Editing a minibinder against a DUF2288 domain-containing protein

The target was a DUF2288 domain-containing protein: MSNTDILRSKINLETAAYPWSELLRHFASGTVLVVQPGLDLVEVAFHMAEDHADVISALLEHGQMGKVSDEQAQAWLEQDAQHWTVVVKPWILVQERQK

The starting design was an 83-residue minibinder: MSRRSRRVVRRMSRDPSFQRVARLLRRVLRRAIRSGEEMAFSEFLRIAMEQLELSRKYSDRDIFIKLLALYFLLKREFERELQ

Co-folded model of the target and the binder:
Amino acid sequence: MSNTDILRSKINLETAAYPWSELLRHFASGTVLVVQPGLDLVEVAFHMAEDHADVISALLEHGQMGKVSDEQAQAWLEQDAQHWTVVVKPWILVQERQK
Amino acid sequence: MSRRSRRVVRRMSRDPSFQRVARLLRRVLRRAIRSGEEMAFSEFLRIAMEQLELSRKYSDRDIFIKLLALYFLLKREFERELQ
């Protein structure tokens, strides 16, 4: 098993589901990044952990990752939406759970 | 929003701890608006959540709801004062 495979496995094991109401303090601190539903959250977290700046910049430019707007935070609170969540310090990456 | 959350949010208005935090937030927001600075709700909320006397008494959800109402009320008031 390669070192990158070990890191991906670690990230996958550390990924957990949280309702948005448990993430509000992190939202207020400005450290939450939303990852759009079509992406693999573990792979995005891996690229961040490995400091692959070109990959992350492209995601930001294409709107596939970004900060949470005030309007989105309010909508998620009303629904208490569940999010897959993983920490890549200082960031908290979230992705809304799909059925 | 739950019926219980609405009751807690109403009681918060009369709590001296909230009133102190609200006075702080009022000063900060007024200063920002008079300077022409834009203060996002997330920053307003962050300041409130840093006040331990409030965050130890109330859930993050109830603080969010209460502060959202306060934020809109104060922004409207202070923006009107500039006209």

The site lay on two helical stretches of the target, one carrying Leu24, Arg25, Phe27 and Ala28, the other Asp70, Ala73, Gln74 and Leu77. The binder met it with Phe41, Ser42, Leu45, Arg46 and Met49 from its third helix, and Asp60, Arg61, Phe64 and Leu68 from its fifth. Every structure and every effect on binding described here was computed rather than measured.

1. R46N was predicted to underperform the running best, which remained the starting design. The binder's Arg46 had rested against target Ala28. The shorter, uncharged asparagine may have covered that spot less well, but the variant could not be placed reliably on the target, so the cause stayed uncertain.

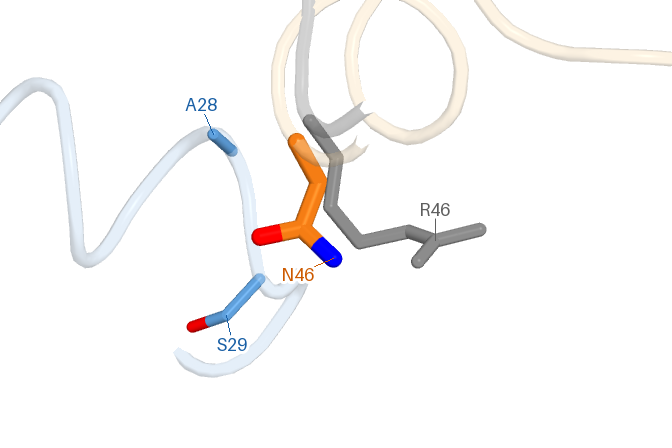
R46N near target Ala28 and Ser29, with the old side chain in gray, the new one in orange and target residues in blue. In every panel, a dashed line is a polar contact in that particular model; some don't hold up in repeat predictions, and the text doesn't count them.

2. M49F yielded a binder expected to grip the target more firmly, and it became the running best. Met49 had touched only target Arg25, through packing and a backbone hydrogen bond. Phe49 lacked that bond in this structure but lay against Leu24, Arg25 and Ala28. Its broad, rigid ring probably covered this largely nonpolar patch, including the hydrocarbon stem of Arg25, better than flexible methionine had.

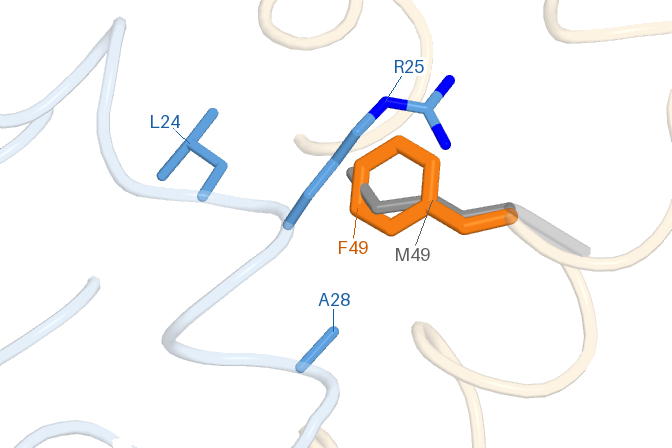
M49F beside target Leu24, Arg25 and Ala28.

3. After D60Y, the predicted affinity was far lower than that of the running best, and the edit was dropped. The binder's Asp60 had sat against target Leu24 and Arg25, forming a salt bridge with the arginine. No dependable binding arrangement emerged with tyrosine. Losing the negative charge was a likely cause, though the bulky ring may also have crowded the site.

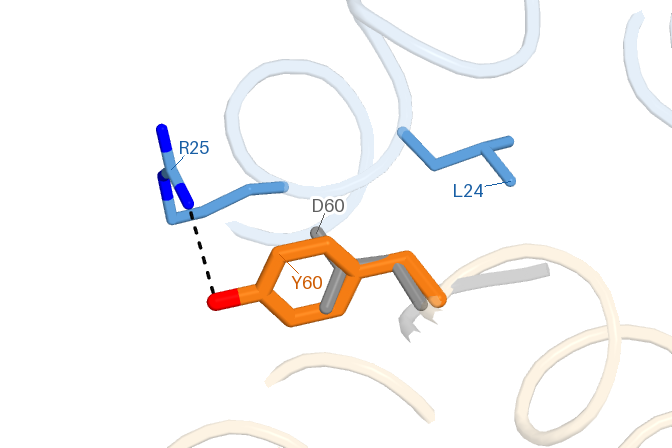
D60Y beside target Leu24 and Arg25.

4. A40H+S42N+L45Y fell far short of the running best in the prediction and was discarded. Ala40, in a binder loop, had only grazed target Asp70. Ser42 had contacted target Phe27 and made a backbone hydrogen bond to Asp70, while Leu45 had covered Phe27 and Ala28. Each replacement was larger, so crowding was plausible, but the variant's placement was uncertain and no single edit could be blamed.

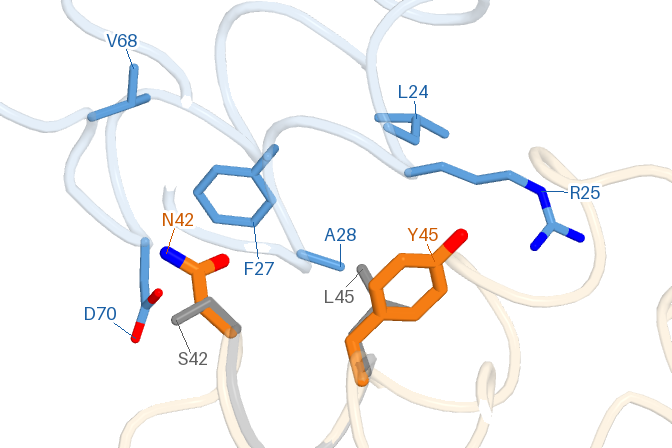
S42N and L45Y laid onto the earlier design's pose, with target residues including Phe27, Ala28 and Asp70.

5. R61G+F64E+L68A gave a binder modelled to hold on less firmly than the running best, and it was set aside. Phe64 had nestled among target Leu24, Phe27, Ala73, Gln74 and Leu77, flanked by the binder's Arg61 on Leu77 and Leu68 on Gln74. The variant produced no trustworthy complex. Putting a charge into a mostly hydrophobic patch, trimming the flanking side chains and loosening the helix with glycine could each have contributed.

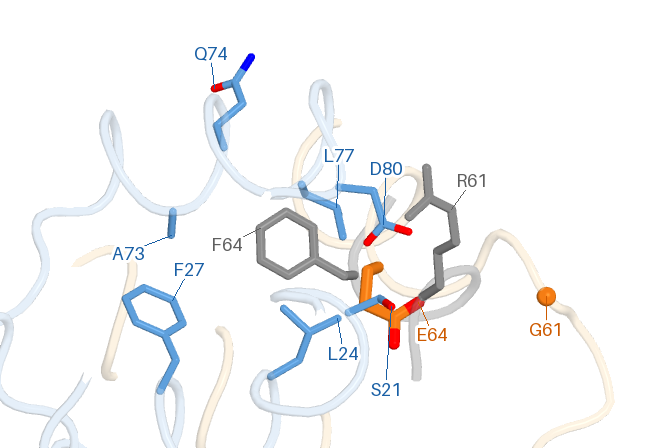
F64E and R61G laid onto the earlier design's pose, with target residues including Leu24, Phe27, Ala73, Gln74 and Leu77.

6. After L68R, the computed affinity was far higher, making this variant the running best. Leu68 had simply leaned on target Gln74, whereas Arg68 kept that contact and added a hydrogen bond to it. Arginine seemed well suited to this polar neighbour, offering a long stem for packing and a tip that can donate hydrogen bonds to an amide.

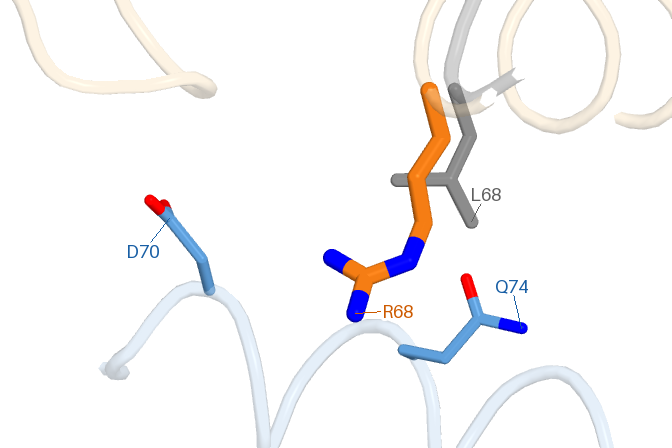
L68R near target Asp70 and Gln74.

7. R46N+L52E+L67F was predicted to outperform the running best, and all three edits were carried forward. Asn46 touched target Ser29 as well as Ala28, while binder positions 52 and 67 had no consistent target contact before or after. Elsewhere, the binder's Ser55 gained a hydrogen bond to target Arg25, and its Phe41 lost a backbone hydrogen bond to Asp70. R46N alone had hurt the starting design, so its effect may have depended on Phe49 or its companion edits, or those companions may have outweighed its cost.

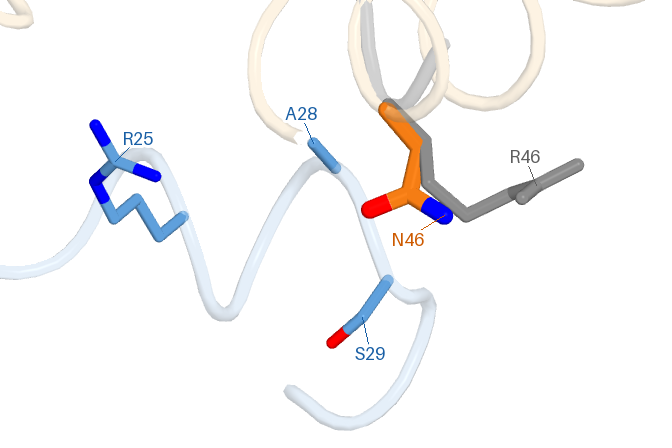
R46N beside target Arg25, Ala28 and Ser29.

8. K57R yielded a binder expected to grip about as firmly as the running best, which stayed unchanged. Neither lysine nor arginine at this position in the binder's fourth helix made lasting contact with the target. The swap also preserved the positive charge, which fitted the lack of a clear effect.

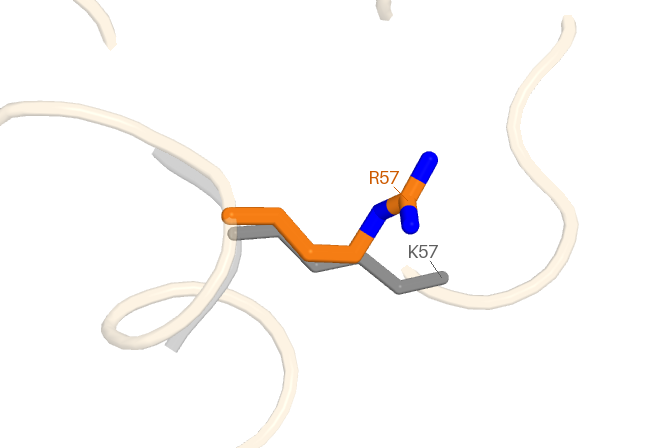
K57R, with no target residue close enough to draw.

9. After D60V+R61I+R68N, the predicted affinity dropped far below that of the running best, and the edits were rejected. The binder's Asp60 had supplied the salt bridge to target Arg25, Arg61 had hydrogen-bonded to the backbone of Leu77, and Arg68 had lain along Gln74. Valine and isoleucine side chains cannot make those polar links, and asparagine has much less reach than arginine. These remained possible causes only, since the edits came together and the variant had no convincing fit.

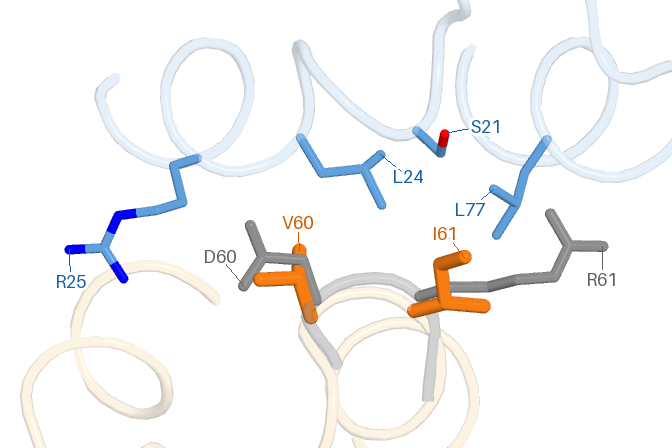
R61I and D60V with target Ser21, Leu24, Arg25 and Leu77.

10. K75R roughly matched the running best in the prediction and was not kept. Position 75 lay further along the binder's fifth helix, where neither side chain engaged the target steadily. The binder's Ser42 lost its contact with target Ala28, apparently at little cost.

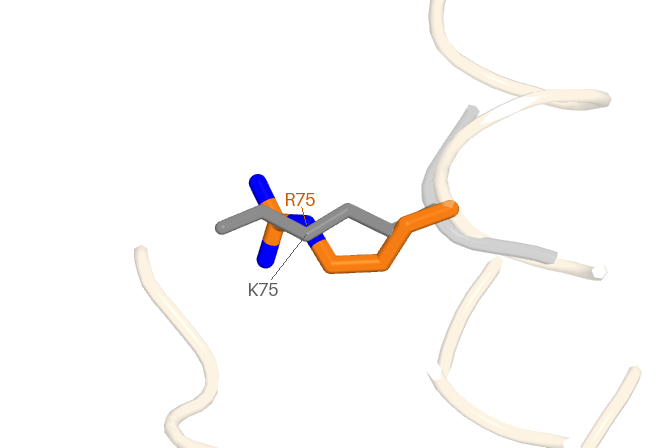
K75R, with no target residue near enough to be shown.

11. R61L produced a binder computed to hold the target less firmly than the running best, so Arg61 stayed. Leucine still pressed against target Leu77 but could not hydrogen-bond to its backbone, and the neighbouring binder residue Asp60 lost contact with target Leu24. The cost may have come from that local shift, the missing bond, or the two together.

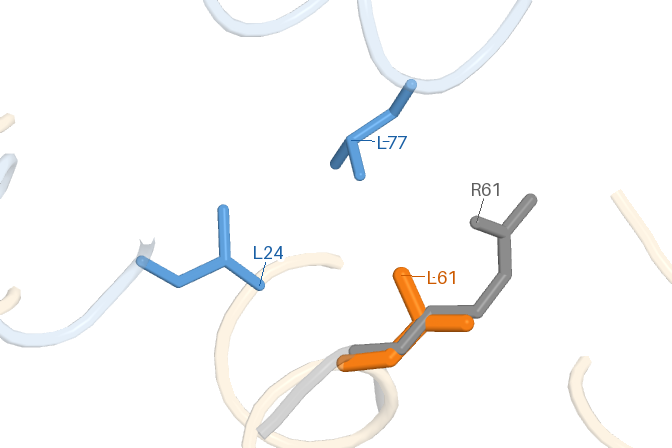
R61L beside target Leu24 and Leu77.

12. After F49M+R56D+R68K, the modelled affinity was far lower, and the running best stood. Met49 kept the contacts with target Leu24 and Arg25 but no longer reached Ala28. Lys68 still touched target Gln74, binder position 56 had no regular contact either way, and the binder's Ser55 lost its hydrogen bond to Arg25. Undoing the helpful M49F probably contributed, but its share could not be separated from the charge reversal at 56 or the change at 68.

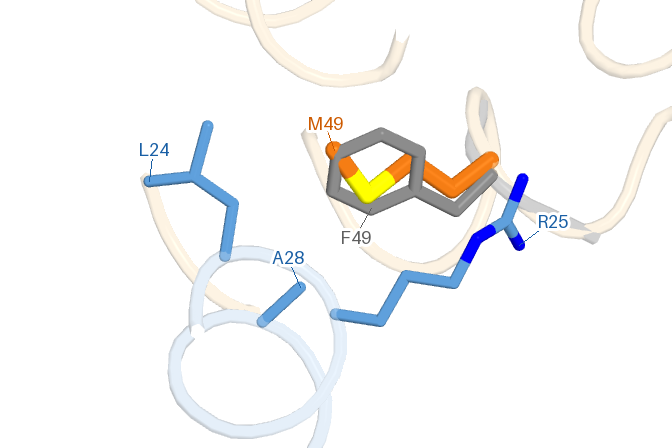
F49M beside target Leu24, Arg25 and Ala28.

13. R61T was predicted to be about level with the running best and was not adopted. Like leucine, threonine kept the contact with target Leu77 and gave up the hydrogen bond to its backbone. That bond therefore looked dispensable, and its loss alone could not explain the R61L result. One difference was that the binder's Asp60 kept its contact with target Leu24 this time, perhaps because the smaller, polar threonine disturbed its surroundings less.

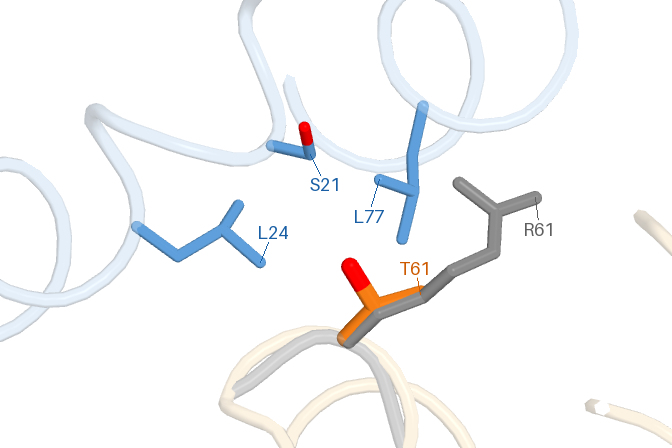
R61T with target Ser21, Leu24 and Leu77.

14. F18Y yielded a binder whose expected grip was much the same, leaving the running best in place. The edit added a hydroxyl group to a ring in the binder's second helix. Neither ring made persistent contact with the target, so the new group had no evident partner there.

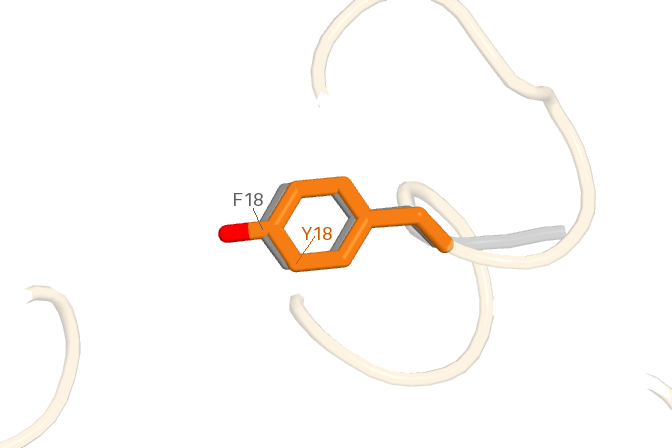
F18Y, with no target residue within drawing range.

15. After E79L, the computed affinity was about equal to that of the running best, and Glu79 was retained. This position near the end of the binder's fifth helix stayed out of the interface with either residue. Trading a charge for a hydrophobic side chain seemed to offer little without a target surface to cover.

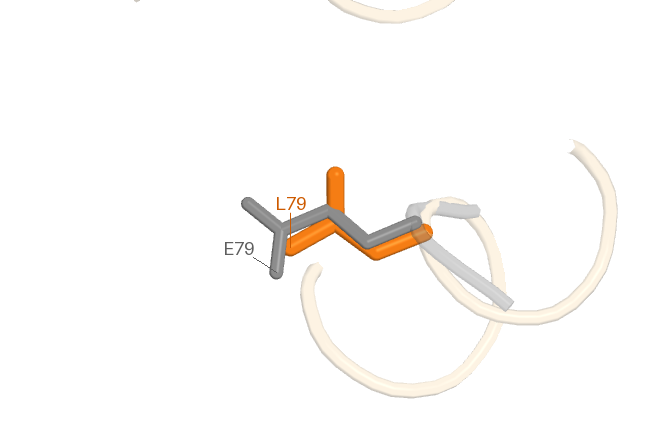
E79L, with no target residue close enough to appear.

16. S35N performed on a par with the running best in the prediction and was left out. It exchanged one small polar side chain for another in the binder's second helix, and neither formed a stable contact with the target.

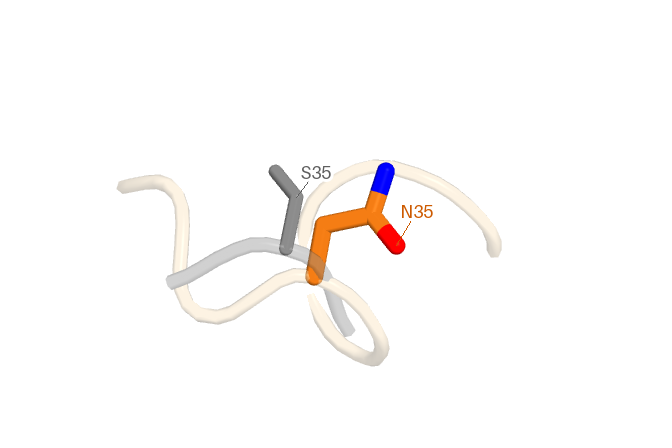
S35N, with no target residue near enough to draw.

The best design overall was variant 7, carrying R46N+M49F+L52E+L67F+L68R: MSRRSRRVVRRMSRDPSFQRVARLLRRVLRRAIRSGEEMAFSEFLNIAFEQEELSRKYSDRDIFIKFRALYFLLKREFERELQ

It was predicted to bind far better than the starting design, and its interface was modelled with confidence.

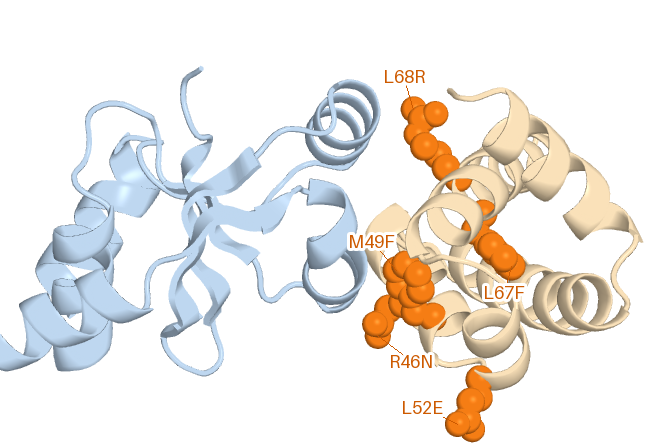
The whole final complex, with the target in pale blue, the binder in pale orange and the side chains that differ from the start as orange spheres.

So what did this target want from a binder? The predictions favored aromatic and hydrophobic packing supported by polar contacts. At binder position 49, phenylalanine did better than methionine over target Leu24, Arg25 and Ala28. The binder's Phe64 spanned both halves of the site, while Phe41, Ser42 and Leu45 gathered around target Phe27. These four looked worth preserving, although none was edited alone.

Among the binder's polar positions, the predictions favored aspartate at 60, opposite target Arg25, which also took a hydrogen bond from the binder's Ser55. They strongly favored arginine over leucine at 68, beside target Gln74. Only the packing of Arg68 persisted in the final structure, so its hydrogen bond may not have been the whole reason. Position 61 accepted arginine or threonine against target Leu77, and asparagine at 46 was supported only in combination with other edits.

The predictions argued against tyrosine at 60, leucine at 61, enlarging 40, 42 and 45 together, and replacing several fifth-helix contact residues at once with shorter side chains. Single edits away from the interface, at binder positions 18, 35, 57, 75 and 79, offered no clear predicted gain.